Student: The target is the DM10 domain of chicken EF-hand domain-containing family member C2: ESNTLRFLAKLVTDSPIDKDRKFIICYFLMMPLYSVFEHSQRNTGIIGGKFLEKGRIKKPGQELFKSEPSEYFKAQDLFIGARVCFHGHNFLLVDADEYTINYMEKHA

The starting antibody Fv, numbered sequentially along each chain, is: VH: QVQLVQSGAEVKKPGASVKVSCKASGYTFTDYYLNWMRQAPGQGLEWMGWIDPESGETTYADKFQGRVTFTLDTSISTAYMELSRLRSDDTAVYYCAREGEDEDTGIEQINIWGQGTLVTVSS VL: DVVMTQSPLSLPVTLGQPASISCRSSQSHENEENDFNLHWYLQKPGQSPQLLIYLDFIRFSGVPDRFSGSGSGTDFTLKISRVEAEDVGVYYCMQDIQGLFTFGQGTKLEIK

Folding the sequences together gives this model.
Amino acid sequence: ESNTLRFLAKLVTDSPIDKDRKFIICYFLMMPLYSVFEHSQRNTGIIGGKFLEKGRIKKPGQELFKSEPSEYFKAQDLFIGARVCFHGHNFLLVDADEYTINYMEKHA
Amino acid sequence: QVQLVQSGAEVKKPGASVKVSCKASGYTFTDYYLNWMRQAPGQGLEWMGWIDPESGETTYADKFQGRVTFTLDTSISTAYMELSRLRSDDTAVYYCAREGEDEDTGIEQINIWGQGTLVTVSS
Amino acid sequence: DVVMTQSPLSLPVTLGQPASISCRSSQSHENEENDFNLHWYLQKPGQSPQLLIYLDFIRFSGVPDRFSGSGSGTDFTLKISRVEAEDVGVYYCMQDIQGLFTFGQGTKLEIK
């Protein structure tokens, strides 16, 4: 699907349980919004599903209840190897689909 | 080396049953679900179900419910698929398969297959 | 009852040309917790199936980068950017919905 960037991600963590969790992060270019899906892993008992609903995601370190406009994550913040913090969860982006790779190369 | 080695070809008459074995090696047998698939000559793949060797829990595809039974002998790391009341359209190659880990991502997906067992049902 | 419909069922391709295979699921997005649950397999002549793409777009280790998966919802596509002789075989999509697997009918790729 054009207009959607898709990344495979994992948590940046020392937790033995959380190290095996895998996520797909989508950025919907035309909205723009993010969503995060966690992959179920039957053999390890990890039950996946929607991890974060579609929404804009504020960059960390911004005060709540302030009058200043919030800064949100944008497409330029996403690339393979990037670390992003979504709602207090630190993700490492480790792979992307071909559309996403082509998009990043054209808009670098 | 992770391997799934299946029993040899079988010829059966309509109405009989067949029991195909799948011997696992190279890993801890109880750590991974085993799937069963079949493929009729010149046709596509069909999933028949899976068994969890740790608990013995099974799930069967609706098409095979009531005719198929998955069993285990954990002492020899072997799974069995028994299909009863055979018909000529049960002629197929039967496969067992297991999830294997993608070395690059750590994600498990079905990618380890037995060699297949031809079951021929003929009058 | 989930039905996976592939098209085309037969795909003759000239060496070096691109190929595209479509897969459509009869199940809508009612089951959102199983998004990213479509996989692609290749069965070469005389062999057991082998995994190419899983979770819609992730290439299994060792699979050449000329293979790519795309799509969402009920519509999915496997693309081969330049077909090689070793790509001959039957391609299957497979959907995993809560541990219940359904294969498409297959697409036979041949060199013409």

All structures and binding effects here are predicted from computer-generated interfaces, not measured.

Is heavy-chain Tyr32His/Tyr33Glu predicted to harm or help the complex?

Tutor: Neither; it is roughly neutral, so the starting design remains the running best. His32 hydrogen-bonds to target Asn43, which Tyr32 only grazes. Glu33 stays against target Arg42 and adds a salt bridge, but loses the backbone hydrogen bond to Asn43. The gains and the loss may cancel.

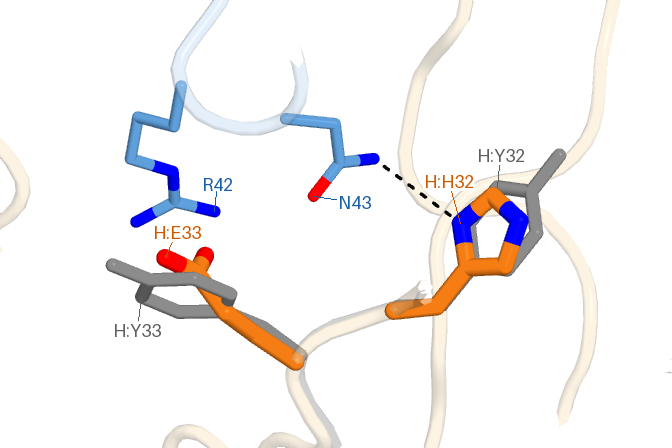
Heavy-chain Tyr32His/Tyr33Glu is shown near target Arg42 and Asn43, with old side chains gray, new ones orange and target residues blue. Only one of the repeated predictions is pictured each time, with dashes for its possible hydrogen bonds; the text goes by what most predictions agree on, which may be fewer bonds.

Student: In the model, does heavy-chain Tyr32Ser with light-chain Glu33His/Phe36Trp tighten or loosen the complex?

Tutor: It loosens the modelled complex greatly and is dropped. Light-chain Phe36 normally rests on a hydrophobic patch of target Ile24, Cys26 and Phe37, whereas the other replaced residues hardly reach the target. Tryptophan may be too bulky there, but no reliable structure emerges to show which substitution is responsible.

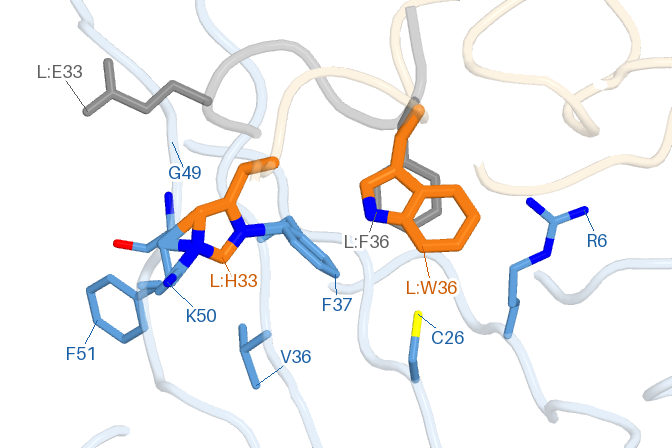
Light-chain Glu33His/Phe36Trp is shown with target Cys26, Phe37 and Lys50.

Student: True or false: the heavy-chain Tyr32Asp/Asp104Asn variant and the running best are predicted to bind about equally.

Tutor: False; the variant is predicted to bind better and becomes the running best. Asp32 turns a glancing contact with target Asn43 into a hydrogen bond, while heavy-chain Glu99 trades its bond to Asn43 for a salt bridge with target Arg42. Position 104 has no lasting contact either way. Since His32 also bonds to Asn43 in a design with no net gain, that bond may not be the whole explanation.

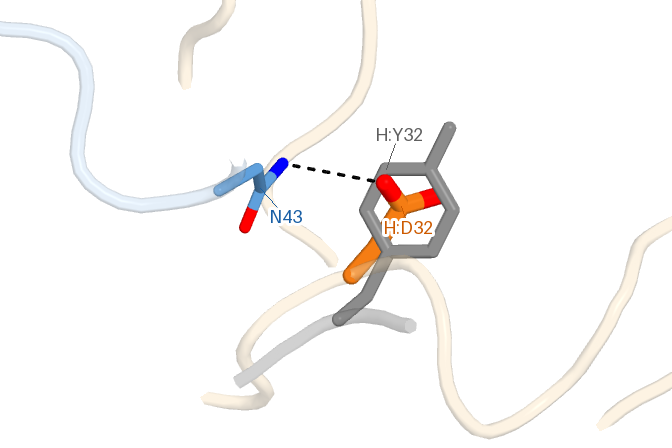
Heavy-chain Tyr32Asp is shown beside target Asn43.

Student: Is heavy-chain Asp31Leu/Trp50Leu/Ile107Trp expected to be harmful or helpful?

Tutor: Very harmful in the prediction, so it is set aside. In the running best, Asp31 brushes target Asn43, Trp50 lies against target Arg42, and Ile107 in CDR-H3 fits against target Leu8 and Lys22. Removing one large ring and crowding in another could both hurt, but the new contacts are too uncertain to tell.

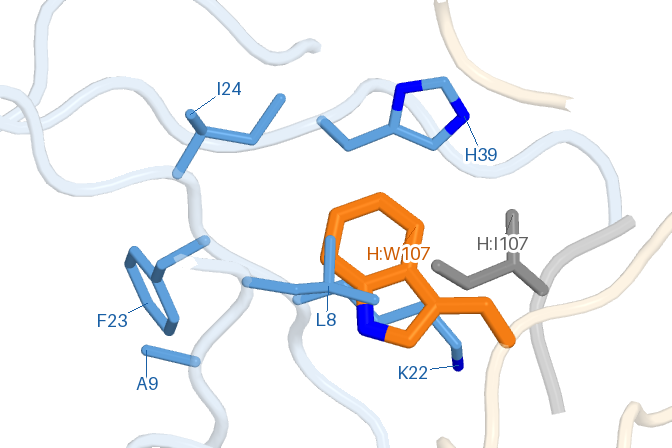
Heavy-chain Ile107Trp is shown among target Leu8, Lys22, Ile24 and His39.

Student: Does heavy-chain Asp32Gly/Glu108Pro with light-chain His29Tyr tighten or loosen the modelled complex?

Tutor: It loosens it sharply, and the running best stands. Asp32 and Glu108 both hydrogen-bond to target Asn43, while His29 has no steady partner. Glycine and proline offer no polar side chain, a plausible cause, although the model cannot place this variant reliably.

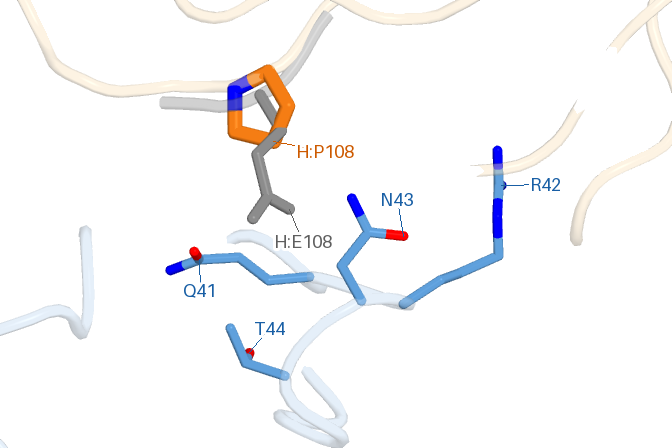
Heavy-chain Glu108Pro is shown with target Gln41, Arg42, Asn43 and Thr44.

Student: Suppose I claim that heavy-chain Glu108Pro with light-chain Asp96Ser leaves predicted binding about the same. True or false?

Tutor: False; predicted binding is far worse, and neither substitution is kept. Proline again removes the carboxylate beside target Asn43, while Asp96 has no consistent target contact at this stage. With no dependable structure, suspicion falls on the proline mainly because it recurs.

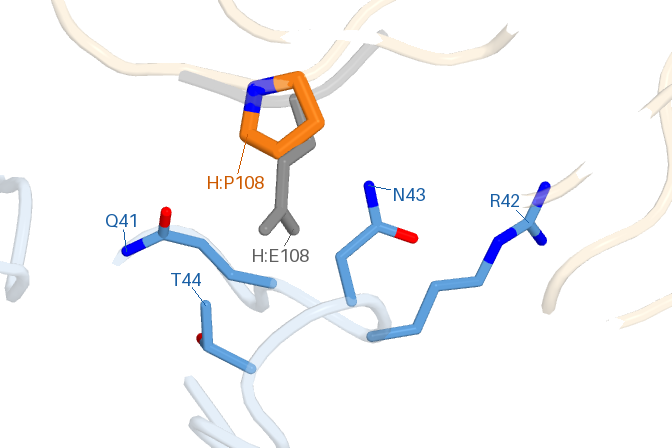
Heavy-chain Glu108Pro is shown against the target stretch from Gln41 to Thr44.

Student: Is light-chain Glu33Phe harmful or helpful in the model?

Tutor: Neither; predicted binding is about the same, and Glu33 stays. In the running best, this CDR-L1 glutamate touches target Phe37 and forms a salt bridge with target Lys50. Phenylalanine instead lies over target Gly48 and Gly49, apparently an even trade.

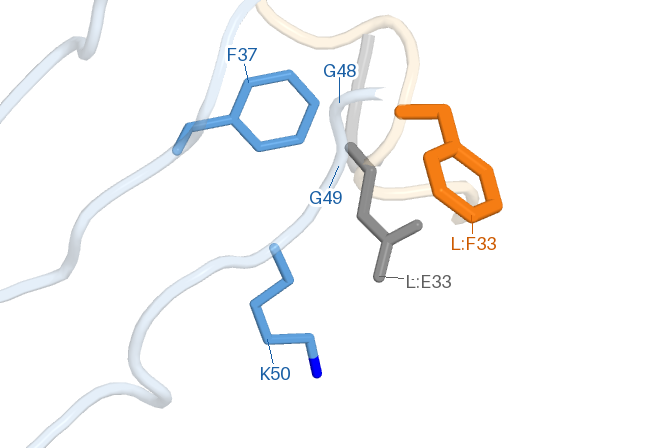
Light-chain Glu33Phe is shown with target Phe37, Gly48, Gly49 and Lys50.

Student: Does heavy-chain Glu54Lys/Ile107Val with light-chain Ile58Leu tighten or loosen the computed complex?

Tutor: It tightens it, and all three substitutions enter the running best. The smaller Val107 still reaches target Leu8 and Lys22. Leu58 keeps the contact with Leu8 and extends to target Asp95, while position 54 makes no steady contact before or after. A better fit around Leu8 is plausible, but no single substitution can take the credit.

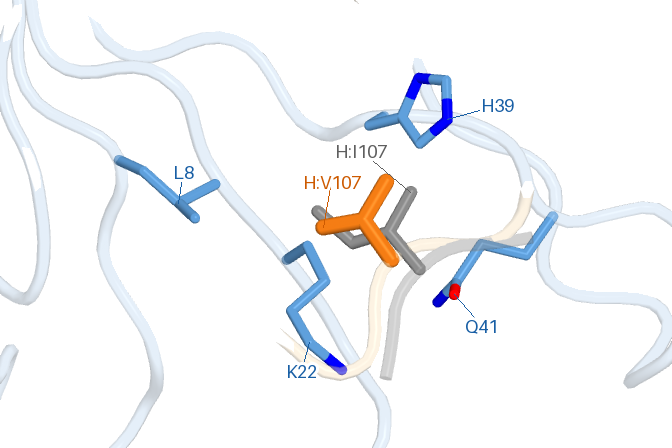
Heavy-chain Ile107Val is shown near target Leu8, Lys22, His39 and Gln41.

Student: True or false: light-chain Asp56Leu is expected to bind about as well as the running best.

Tutor: False; it is expected to bind better and is carried forward. Asp56 in CDR-L2 forms a salt bridge with target Arg6, whereas leucine rests against that arginine. Light-chain Gly71 also gains a backbone hydrogen bond to target Glu1. Arginine has a nonpolar stem, and covering it may be worth more than a charge pair that must shed water to form.

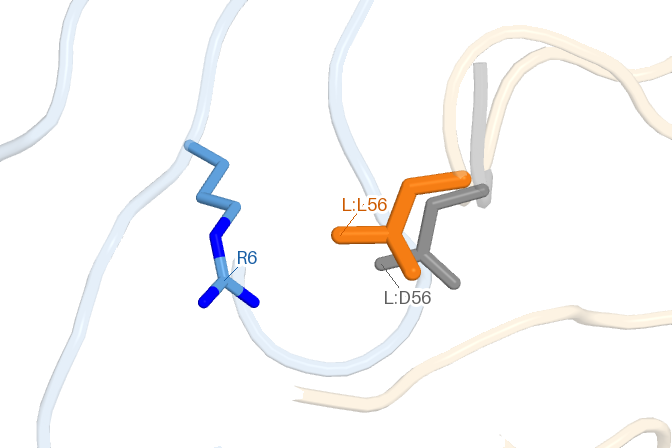
Light-chain Asp56Leu is shown next to target Arg6.

Student: Is heavy-chain Glu108Pro with light-chain Leu56Asp predicted to harm or help?

Tutor: To harm, severely, so it is discarded. Proline keeps Glu108's contact with target Gln41 but loses its hold on target Asn43, and heavy-chain Asp32 and Tyr33 lose their hydrogen bonds there too. Asp56 gives up leucine's contact with target Arg6 without recovering the salt bridge. Both substitutions probably contribute.

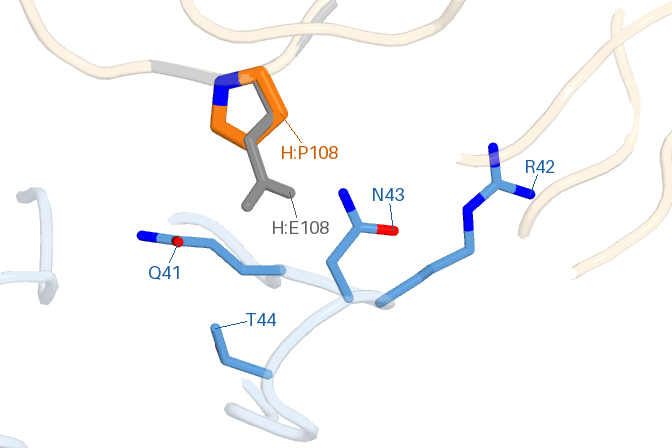
Heavy-chain Glu108Pro is shown alongside target Gln41, Arg42, Asn43 and Thr44.

Student: In the model, does heavy-chain Asp32Gly/Tyr33Ala/Glu108Leu tighten or loosen the complex?

Tutor: It loosens the modelled complex greatly and is not kept. Each original residue hydrogen-bonds to target Asn43, and each replacement merely skims it. Target Arg42 also loses the salt bridges it now has with heavy-chain Glu99 and light-chain Asp96, suggesting that these polar contacts support one another.

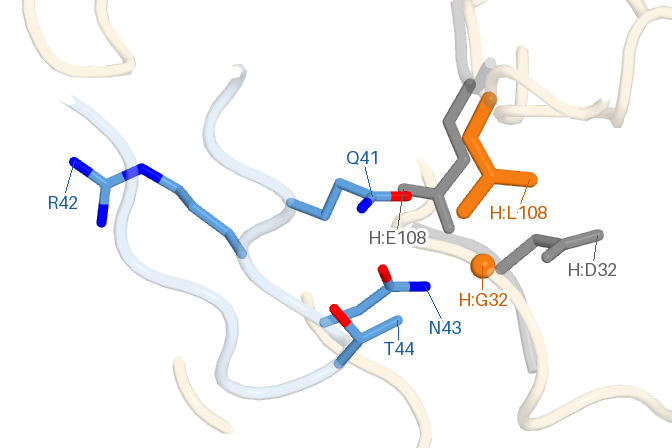
Heavy-chain Asp32Gly/Glu108Leu is shown around target Gln41 through Thr44.

Student: Heavy-chain Tyr33Lys with light-chain Phe101Glu roughly matches the running best in predicted binding. True or false?

Tutor: False; it is predicted to bind worse, so the running best holds. Tyr33 and Phe101 both lie against target Arg42. Lys33 still touches it and bonds to its backbone, and Glu101 forms a salt bridge with it. Those contacts look favorable and do not readily explain the decline; perhaps aromatic rings enclose this arginine better than extra charges do.

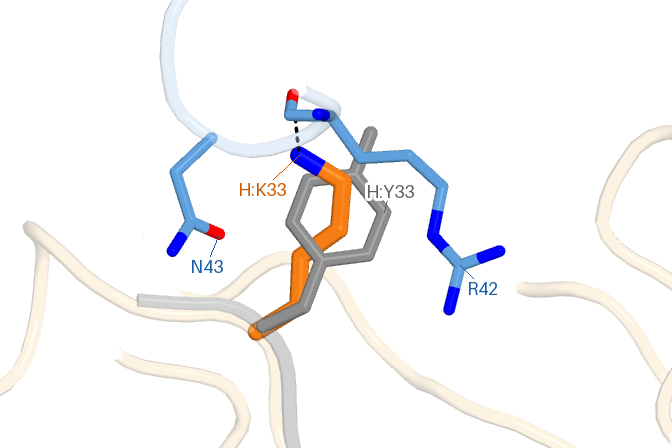
Heavy-chain Tyr33Lys is shown with target Arg42 and Asn43.

Student: Is heavy-chain Asp32Gly/Glu108Pro harmful or helpful to the computed complex?

Tutor: Very harmful, and it is dropped. Both positions lose their hydrogen bonds to target Asn43: glycine scarcely reaches it, and proline retains only target Gln41. Heavy-chain Val107 also comes off target Leu8, so proline may be distorting CDR-H3.

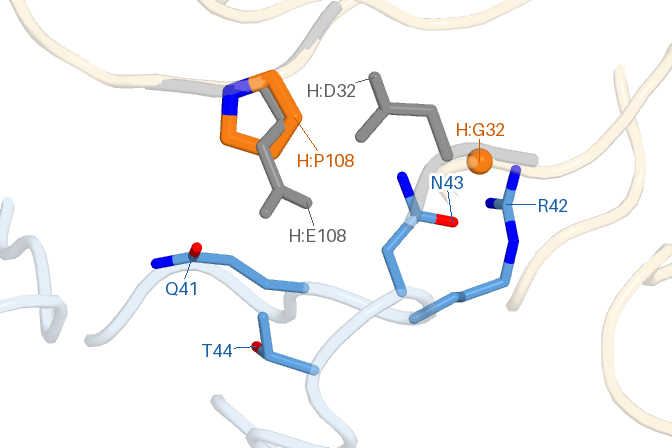
Heavy-chain Asp32Gly/Glu108Pro is shown near target Gln41 through Thr44.

Student: Does heavy-chain Glu99Asp tighten or loosen the modelled complex?

Tutor: Neither; predicted binding is essentially unchanged, and Glu99 stays. The shorter aspartate loses the salt bridge with target Arg42 but keeps the backbone hydrogen bond to target Asn43. That salt bridge therefore seems dispensable.

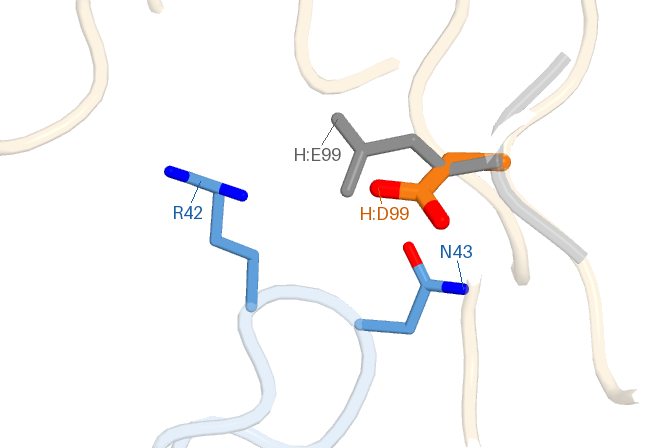
Heavy-chain Glu99Asp is shown beside target Arg42 and Asn43.

Student: Which design is best overall?

Tutor: The one carrying heavy-chain Tyr32Asp/Glu54Lys/Asp104Asn/Ile107Val and light-chain Asp56Leu/Ile58Leu. It is predicted to bind far better than the start, with a confidently modelled interface. Its sequence is: VH: QVQLVQSGAEVKKPGASVKVSCKASGYTFTDDYLNWMRQAPGQGLEWMGWIDPKSGETTYADKFQGRVTFTLDTSISTAYMELSRLRSDDTAVYYCAREGEDENTGVEQINIWGQGTLVTVSS VL: DVVMTQSPLSLPVTLGQPASISCRSSQSHENEENDFNLHWYLQKPGQSPQLLIYLLFLRFSGVPDRFSGSGSGTDFTLKISRVEAEDVGVYYCMQDIQGLFTFGQGTKLEIK

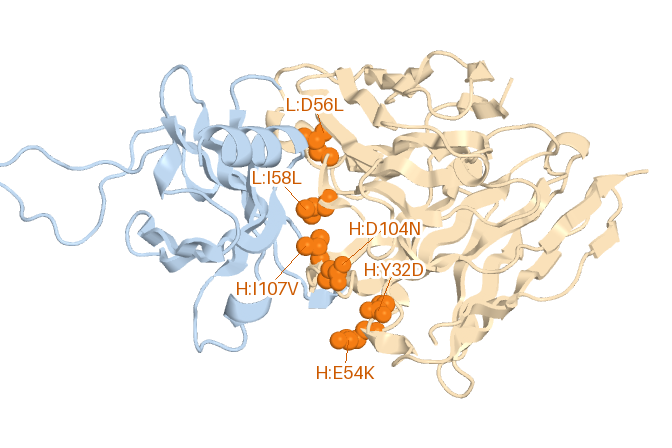
The whole final complex is shown with the target pale blue, the binder pale orange and side chains that differ from the start as orange spheres.

Student: What does this target want from a binder?

Tutor: The predictions favor hydrogen bonds around target Asn43, supplied by heavy-chain Asp32, Glu108 and the backbones of Tyr33 and Glu99. Around target Arg42, they favor aromatic rings at heavy-chain 33 and light-chain 101, with light-chain Asp96 providing an opposite charge.

On the target's strands, they favor nonpolar side chains: heavy-chain Val107 and light-chain Leu58 on Leu8, light-chain Leu56 and Phe57 on Arg6, and light-chain Phe36 on Ile24, Cys26 and Phe37. Leu56 is the only gain traced to a single substitution.

They argue against proline or leucine at heavy-chain 108, glycine or serine at heavy-chain 32, and tryptophan at heavy-chain 107 or light-chain 36, although each appears only alongside other substitutions. Overall, they favor preserving the Asn43 network and refining the nonpolar fit over adding salt bridges.